Side-chain swaps in an antibody against a bacterial zinc-ribbon protein

The target, a DUF2116 family Zn-ribbon domain-containing protein: MKNKCKICKKTIIGRSDKIFCSTYCKNYYHKHLRYATKKAAVEINGFLKRNYAILLELVGKNKTQRKVYRNLLANKNFRFKYHTHLQTNSKGKTYHYIYDLAWMPFSDDEILIIRKRNP

The starting antibody Fv: VH: EVQLVESGGGVVQPGGSLRLSCVASGFTFGNYRSNWVRQAPGKGLEWVAFVRSDGSSKYYAESVRGRFTISRDDSKNTVFLQMDSLRPEDTAIYYCAKGDGNYHPRYVSSVLEHWGQGTLVTVSS VL: QSALTQPASVSGSPGQSITISCTGTTSDLGEDAFVSWYQQHPGKAPKAIIFDGDKRPSGISNRFSGSKFGNTASLTISGLQAEDEADYYCAAYLENNRWLFGGGTKVTVL

This is the structural model for those sequences.
Amino acid sequence: MKNKCKICKKTIIGRSDKIFCSTYCKNYYHKHLRYATKKAAVEINGFLKRNYAILLELVGKNKTQRKVYRNLLANKNFRFKYHTHLQTNSKGKTYHYIYDLAWMPFSDDEILIIRKRNP
Amino acid sequence: EVQLVESGGGVVQPGGSLRLSCVASGFTFGNYRSNWVRQAPGKGLEWVAFVRSDGSSKYYAESVRGRFTISRDDSKNTVFLQMDSLRPEDTAIYYCAKGDGNYHPRYVSSVLEHWGQGTLVTVSS
Amino acid sequence: QSALTQPASVSGSPGQSITISCTGTTSDLGEDAFVSWYQQHPGKAPKAIIFDGDKRPSGISNRFSGSKFGNTASLTISGLQAEDEADYYCAAYLENNRWLFGGGTKVTVL
């Protein structure tokens, strides 16, 4: 059976593994896929960017670690739920990464902020 | 001009009780955490107890857990250490200690920068 | 936990540099540890001289310096003077707002 183009529905001529009849339809599909992906991600990416800016300002350019009160982050409207990934150290403490920065609950009201070269 | 003054030390028999006080001045007491650190005669420093600035969290060294209680009264700028079931090994100078450094709105300094002169507790039969 | 390990005593002549070590477990003195150093003269309260590994409180001479490598923190006193004769304690600030002190080092100026 001959496959039909995923975009225009015309019969595809060529290899049986082709999904698009032309470069135009292939580009159209991938352009709309990128647009839909960006649209779905825009809100959470905004939260991540805001969180990163807060951590970056607090740790500064010349330091690899800082300790702050949790309420300082809360007062800057830091969104504790949003991070890129998690890592747990050998003490069972969880580091919440936002790209190359991370925060970790050091105590009940203190947060350790770190910068990692290899996040 | 931060000052910490301990009081309430004395001589007590084993099994007795004492209440230590630490009166603070020269800073905003409600923003700071408080610690008790003790030093037995001729011995080193031993951390005893901690209370959070709002009083919500308290932690104790295992050697005193269940016998000592730390508390604070912000209206009097005072930290207390209630010591019950005292033992001869509790004999020490008891210091009140706080970390305020130069106040910094962003960063926590991990230091006991301000110490009182201590109050002596002697537990002997 | 155990106390941090310090030598019982260190001595030096005036003008020399001396170093006091402070060793702990990875849990107590690992990469995320916050170390401070305290000087205590006889009959006096302890005084902070180094915090956060290498910082000096206001009024502390730059002859005192701190460093940390692995699980060992070090206090160096350069240009040793008679008034440096005292007991020195390292301390680690730990989770749950706990403090762990070293056993102390008596510094003697010869």
């Amino acid at each position: 059976m001959k496959n039909k183009c995923k975009i225009c529905k015309k019969t595809i001529i060529g290899r049986s593994d082709k999904i698009f009849c032309s470069t135009y339809c292939k580009n159209y599909y991938h352009k709309h896929l990128r647009y839909a992906t960006k649209k779905a991600a825009v809100e959470i990416n905004g939260f991540l960017k805001r969180n990163y800016a807060i951590l970056l300002e607090l740790v500064g350019k010349n330091k690899t670690q800082r300790k702050v009160y949790r309420n300082l982050l809360a007062n800057k409207n830091f969104r504790f739920k949003y991070h890129t990934h998690l890592q747990t150290n050998s003490k069972g403490k969880t580091y919440h990464y936002i790209y190359d920065l991370a925060w970790m609950p050091f105590s009940d009201d203190e947060i350790l902020i770190i910068r990692k070269r290899n996040p | 001009e931060v000052q910490l003054v301990e009081s309430g030390g004395g001589v007590v028999q084993p099994g007795g009780s004492l209440r230590l006080s630490c009166v603070a001045s020269g800073f905003t007491f409600g923003n700071y955490r408080s610690n008790w650190v003790r030093q037995a005669p001729g011995k080193g420093l031993e951390w005893v107890a901690f209370v959070r600035s709002d009083g919500s969290s308290k932690y104790y060294a295992e050697s005193v857990r269940g016998r000592f209680t730390i508390s604070r009264d912000d209206s009097k700028n005072t930290v207390f250490l209630q010591m019950d079931s005292l033992r001869p090994e509790d004999t020490a100078i008891y210091y009140c200690a706080k970390g305020d450094g130069n106040y910094h709105p962003r960063y926590v300094s991990s230091v006991l920068e301000h110490w009182g002169q201590g109050t002596l507790v002697t537990v002997s039969s | 936990q155990s106390a941090l390990t310090q030598p019982a005593s260190v001595s030096g002549s005036p003008g020399q540099s001396i170093t006091i070590s402070c060793t702990g477990t990875t849990s107590d003195l690992g990469e995320d540890a916050f170390v401070s150093w305290y000087q205590q003269h006889p009959g006096k309260a302890p005084k902070a001289i180094i915090f956060d590994g290498d910082k000096r409180p206001s009024g502390i001479s730059n002859r005192f310096s701190g460093s940390k490598f692995g699980n060992t923190a070090s206090l160096t006193i350069s240009g040793l003077q008679a008034e440096d004769e005292a007991d020195y304690y390292c301390a680690a600030y730990l989770e749950n707002n706990r403090w762990l002190f070293g056993g102390g080092t008596k510094v003697t100026v010869l």

The site centres on target strands bearing Lys67, Val68, Tyr69 and Phe106, beside an acidic run of Asp108, Asp109 and Glu110. Antibody residues are prefixed H: (heavy) or L: (light) and numbered sequentially along each chain; unprefixed residues are the target's. All structures and outcomes here are computed, and none has been checked by experiment. The starting antibody is the first working design.

1. H:Gly99 and H:Ser109, in CDR-H3, have no steady target contact. Would predicted binding be better or worse after H:G99K/H:S109D? Better, and this becomes the working design. H:Lys99 forms a salt bridge with Glu110, taking over from H:Arg33, while H:Asp109 makes no steady contact. The new charge pair is the likelier cause, though neither swap is tried alone.

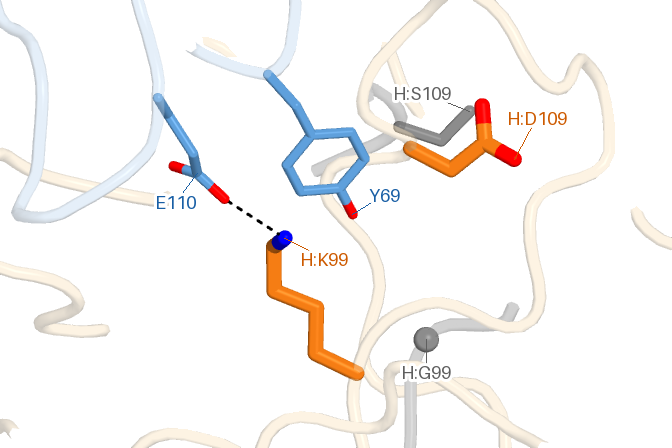
H:G99K/H:S109D near Tyr69 and Glu110, with old side chains gray, new ones orange and target residues blue. These views use one predicted model apiece and draw its polar contacts as dashes; the text goes by what most predictions agree on, which may be fewer bonds.

2. H:Arg52 forms salt bridges with Asp108 and Asp109, H:Ser57 hydrogen-bonds to Asp108, and L:Ala33 grazes Gln65. Which way does predicted binding move in the H:R52H/H:S57R/L:A33N variant? Neither way appreciably, so the working design stands. H:His52 loses both bridges, H:Arg57 makes one with Asp108, and L:Asn33 only brushes the target. One arginine may compensate for the other.

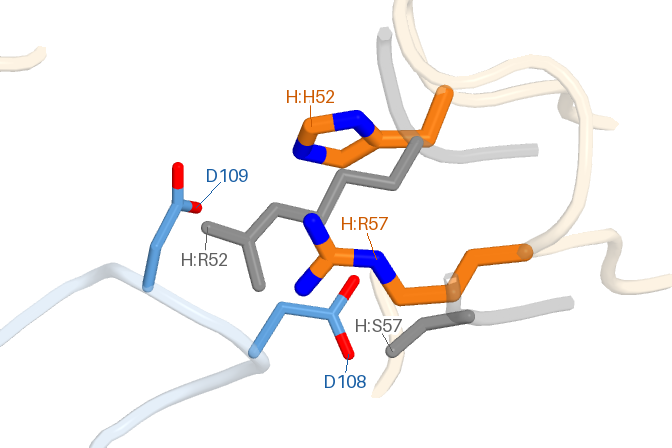
H:R52H/H:S57R beside Asp108 and Asp109.

3. H:Arg106 pairs with Glu57 but lies near the like-charged Lys76, and L:Asn97 skims Ser107, Asp108 and Glu110. Is predicted binding enhanced by H:R106K/L:N97L? No, it is diminished, and the swaps are dropped. H:Lys106 rests on Leu72 without the salt bridge, and L:Leu97 meets Ser107. Leucine may suit this polar patch poorly, but the two effects cannot be separated.

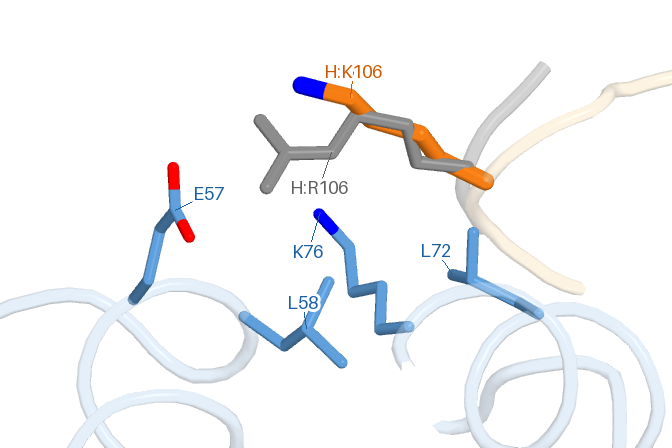
H:R106K among Glu57, Leu58, Leu72 and Lys76.

4. H:Arg106 and L:Asn97 sit as before, H:Gly101 has no steady contact, and L:Asp32 hydrogen-bonds to Tyr95 and lies against Leu112. Would modelled binding be better or worse after H:G101Y/H:R106G/L:D32V/L:N97S? Better, and all four are kept. H:Gly106 makes a backbone-to-backbone hydrogen bond with Tyr69, and H:Tyr107 settles against Leu58 and Leu72. L:Val32 retains Leu112, while H:Tyr101 and L:Ser97 touch little. Glycine plausibly lets CDR-H3 approach the strand, and valine suits a hydrophobic neighbour.

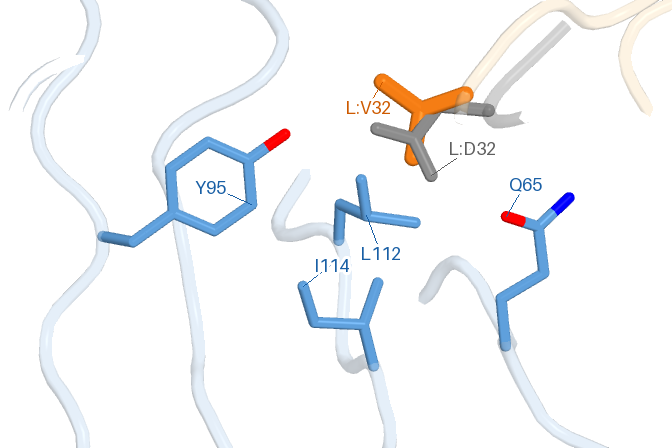
L:D32V with Gln65, Tyr95, Leu112 and Ile114.

5. H:Gly106 now bonds to Tyr69, L:Glu31 pairs with Lys116, and L:Val32 touches Leu112. In which direction does H:G106E/L:E31D/L:V32D shift predicted binding? Steeply downward, and the variant is discarded. H:Glu106 lies on Leu72 without the backbone bond, the shorter L:Asp31 loses Lys116, and L:Asp32 turns to Lys91. That new salt bridge apparently cannot repay the losses.

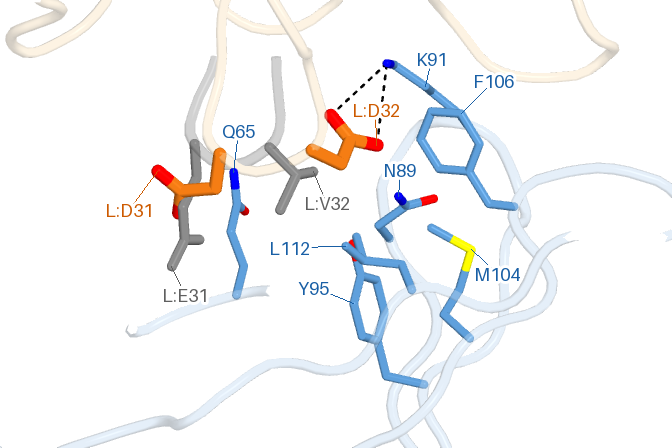
L:E31D/L:V32D amid Asn89, Lys91, Tyr95 and Leu112.

6. L:Tyr93 lies against Lys67, Phe106 and Glu110, hydrogen-bonding to the last, and L:Ser97 grazes Ser107. Does L:Y93F/L:S97E enhance predicted binding? No, it weakens it, and neither swap stays. Lacking the hydroxyl, L:Phe93 keeps only Phe106. L:Glu97 bonds to Ser107 but brings negative charge close to Glu110. Both changes probably suit that carboxylate poorly.

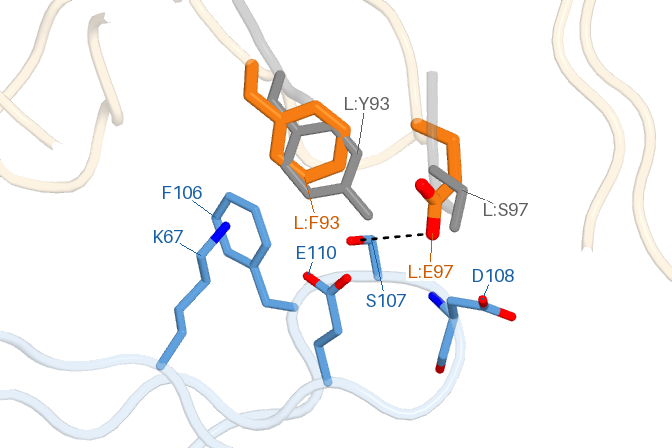
L:Y93F/L:S97E near Lys67, Phe106, Ser107 and Glu110.

7. H:Val108 bonds backbone-to-backbone with Lys67 and nestles against it, Val68, Tyr69 and Glu110. H:Gly106 holds Tyr69, L:Leu94 grazes Phe106, and H:Tyr32 has no steady contact. Would predicted binding be better or worse after H:Y32F/H:G106R/H:V108I/L:L94G? Far worse, so the working design stands. H:Ile108 keeps valine's contacts, and H:Phe32 and L:Gly94 touch little. H:Arg106 forfeits the Tyr69 bond and sits near Lys76, making it the most visible suspect.

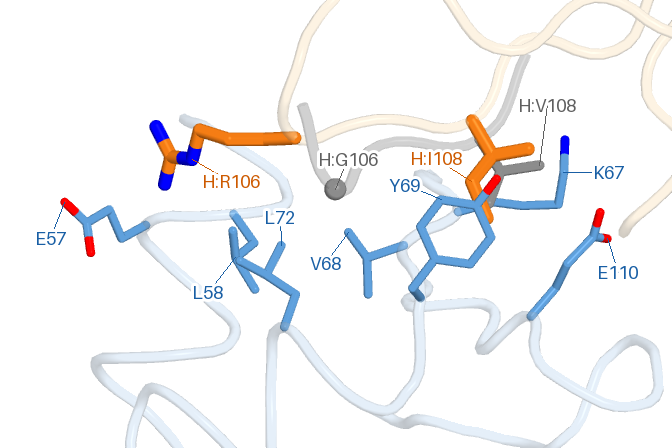
H:G106R/H:V108I with Glu57, Lys67, Val68, Tyr69 and Leu72.

8. H:Ser57 hydrogen-bonds to Asp108, H:Gly106 to Tyr69 and H:Ser110 to Lys67, while L:Asp28 has no steady partner. Which way does predicted binding go with H:S57D/H:G106S/H:S110R/L:D28Y? Sharply downward, and the variant is dropped. It has no reliable modelled placement, so new contacts are unknown. Repulsion is plausible, since the old pose would put H:Asp57 by Asp108 and H:Arg110 by Lys67.

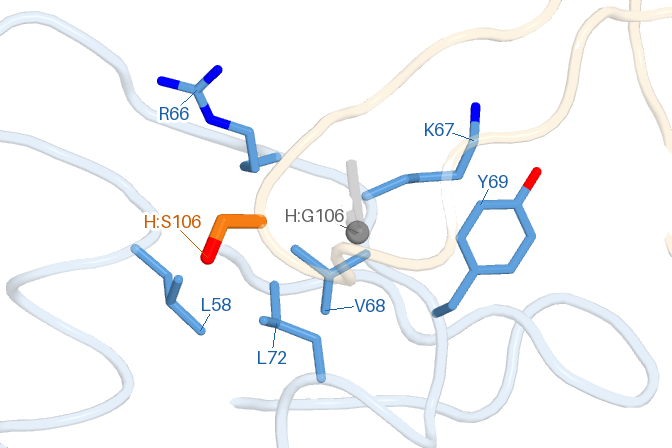
H:G106S laid onto the earlier design's pose, near Lys67, Val68, Tyr69 and Leu72.

9. L:Phe34 contacts Gln65, Lys67, Phe106 and Leu112, and L:Tyr93 bonds to Glu110; L:Asp28 and L:Leu94 touch little. Is predicted binding enhanced by L:D28N/L:F34P/L:Y93F/L:L94Y? No, it is greatly diminished, and nothing is kept. The pose is too uncertain to read. Proline may distort CDR-L1, and the tyrosine hydroxyl is again missing.

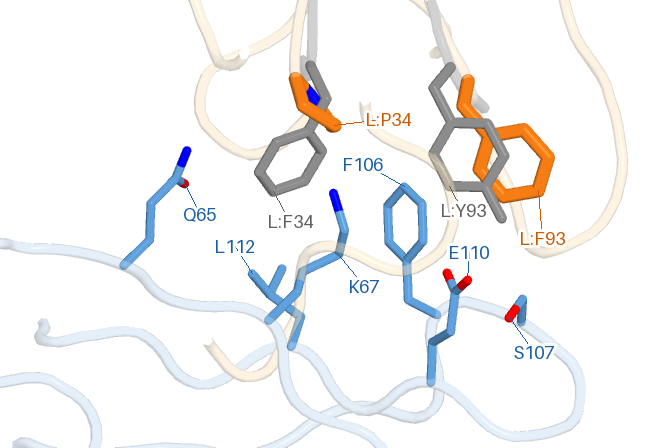
L:F34P/L:Y93F laid onto the earlier design's pose, near Gln65, Lys67, Phe106 and Glu110.

10. H:Val108 and L:Tyr93 both touch Lys67 and Glu110. Would expected binding be better or worse after H:V108I/L:Y93K? Much worse, and both are rejected. No trustworthy pose emerges. Isoleucine preserved the local contacts in variant 7, so suspicion leans toward L:Lys93, which removes a ring and could repel Lys67. Still, that earlier variant also fared badly.

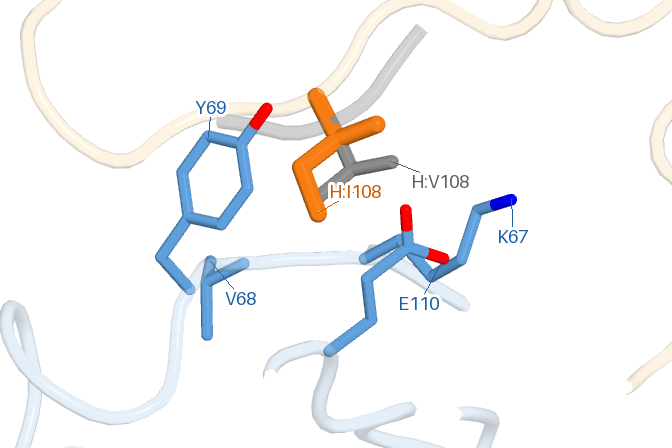
H:V108I with Lys67, Val68, Tyr69 and Glu110.

11. H:Tyr107 lies against Leu58, Arg66 and Leu72, the backbone of L:Ser27 bonds to Lys91, and L:Phe34 spans Gln65, Lys67, Phe106 and Leu112. In which direction does H:Y107F/L:S27N/L:F34L move predicted binding? Upward, giving a new working design. H:Phe107 adds Val68 to its contacts. L:Leu34 keeps only Gln65 and L:Asn27 grazes Tyr95, but L:Leu29 gains Asn89 and Tyr95. A nonpolar ring may suit the leucine-lined patch better, though a resettled CDR-L1 could matter as much.

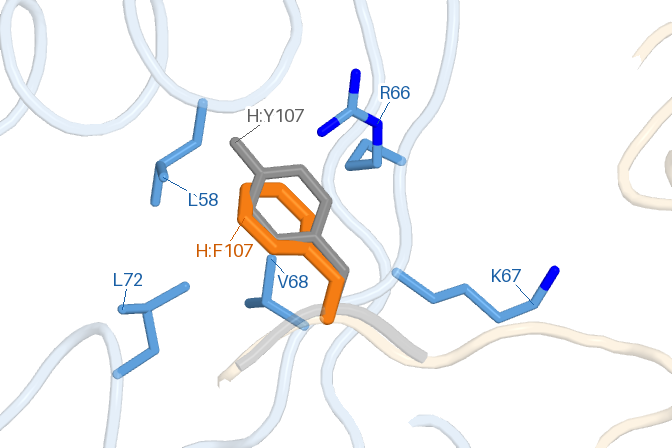
H:Y107F among Leu58, Arg66, Val68 and Leu72.

12. H:Asp100 skims Tyr69, and L:Lys55 sits near the like-charged Arg66. Is predicted binding enhanced by H:D100P/L:K55E? Yes, and both carry forward. L:Glu55 forms a salt bridge with Lys63, H:Pro100 has no steady contact, and H:Ser110 loses its bond to Lys67. Turning repulsion into attraction is the likely gain, although proline could help by stiffening CDR-H3.

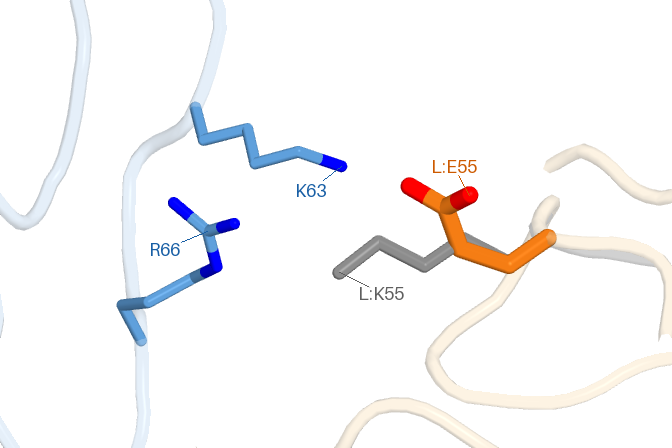
L:K55E beside Lys63 and Arg66.

13. H:Phe50 grazes Asp108, L:Glu31 now rests on Ile114, and the backbone of L:Val32 bonds to Gln65. Would predicted binding be better or worse after H:F50Y/L:E31D/L:V32D? Far worse, so the working design stands. H:Tyr50 gains a hydrogen bond to Asp108 and L:Asp32 one to Tyr95. However, L:Asp31 leaves Ile114, L:Asn27 loses its bond to Tyr95, and L:Asp28 those to Ser90. The aspartate pair seems to unseat CDR-L1.

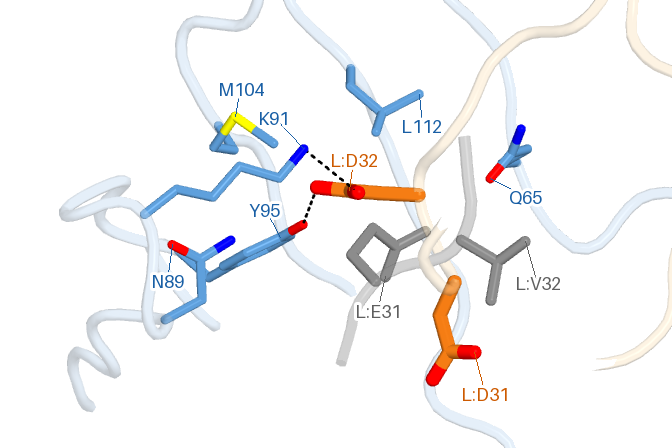
L:E31D/L:V32D near Gln65, Tyr95 and Leu112, with the old binder laid onto the new pose.

14. H:Gly106 bonds to Tyr69, and L:Leu29 lies on Gln87, Asn89 and Tyr95, its backbone bonding to Lys116. L:Ala33 and L:Leu94 make glancing contacts. Which way does H:G106D/L:L29D/L:A33T/L:L94V move predicted binding? Downward, and it is set aside. H:Asp106 trades the backbone bond for contact with Leu72. L:Asp29 leaves Tyr95 and takes over Ser90 from L:Asp28, while L:Thr33 and L:Val94 touch little. Losing either the glycine or the leucine's packing could explain it.

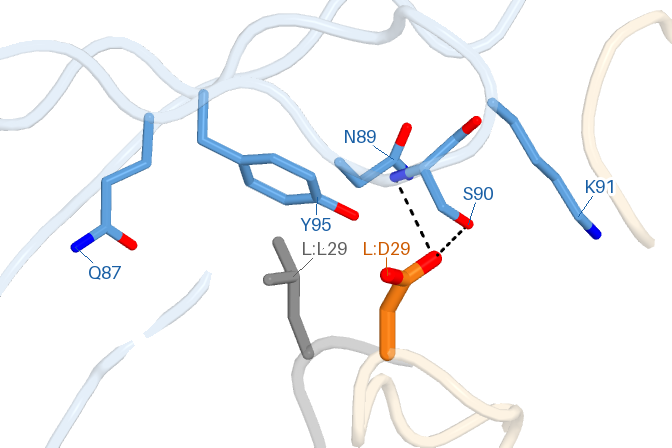
L:L29D with Gln87, Asn89, Ser90 and Tyr95.

15. L:Glu31 touches Ile114, L:Val32 bonds to Gln65, and L:Leu94 brushes Phe106. Is predicted binding enhanced by L:E31D/L:V32D/L:L94Q? No, it falls steeply, and the swaps are dropped. L:Gln94 remains peripheral, L:Asp31 only grazes Gln65, and L:Asp32 bonds to Tyr95 while L:Asn27 and L:Asp28 lose their bonds. This aspartate pair accompanies a large drop with each set of companions, which implicates it without singling out either member.

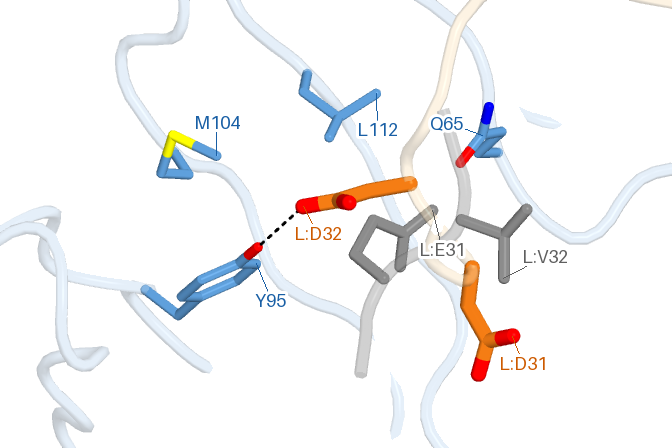
L:E31D/L:V32D near Gln65, Tyr95, Met104 and Leu112, with the old binder laid onto the new pose.

The best design is variant 12, which accumulates the swaps of variants 1, 4 and 11. It is predicted to bind far better than the start, with moderate confidence in the modelled interface.

Its sequence: VH: EVQLVESGGGVVQPGGSLRLSCVASGFTFGNYRSNWVRQAPGKGLEWVAFVRSDGSSKYYAESVRGRFTISRDDSKNTVFLQMDSLRPEDTAIYYCAKKPYNYHPGFVDSVLEHWGQGTLVTVSS VL: QSALTQPASVSGSPGQSITISCTGTTNDLGEVALVSWYQQHPGKAPKAIIFDGDERPSGISNRFSGSKFGNTASLTISGLQAEDEADYYCAAYLENSRWLFGGGTKVTVL

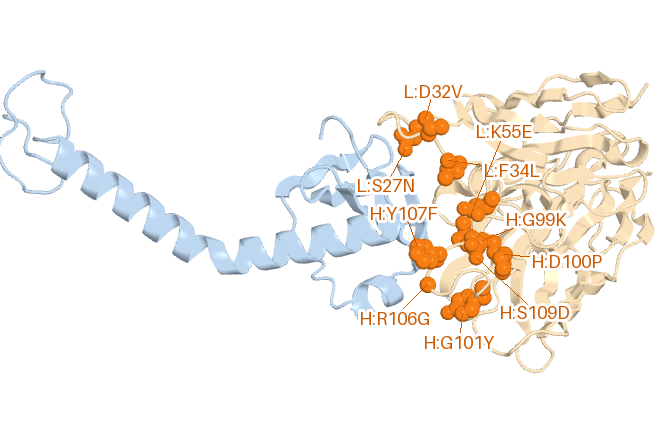
The whole final complex, target pale blue and binder pale orange, with side chains that differ from the start as orange spheres.

The predictions favor a CDR-H3 that pairs backbone-to-backbone with the target's Lys67–Tyr69 strand, using glycine at H:106 and valine at H:108, with phenylalanine at H:107 covering Leu58, Val68 and Leu72. They favor complementary charge: H:Arg33, H:Arg52 and H:Lys99 toward the acidic run, and L:Asp54 and L:Glu55 toward Lys63. L:Tyr93 supplies a ring for Phe106 and a hydroxyl for Glu110. CDR-L1 fares best with leucine at L:29 against Tyr95, glutamate at L:31 and valine at L:32.

They disfavor replacing H:Gly106 or L:Tyr93, putting aspartate at both L:31 and L:32, and adding like charges beside Asp108, Glu110 or Lys67. Because the swaps always come in groups, each single-position preference remains an inference.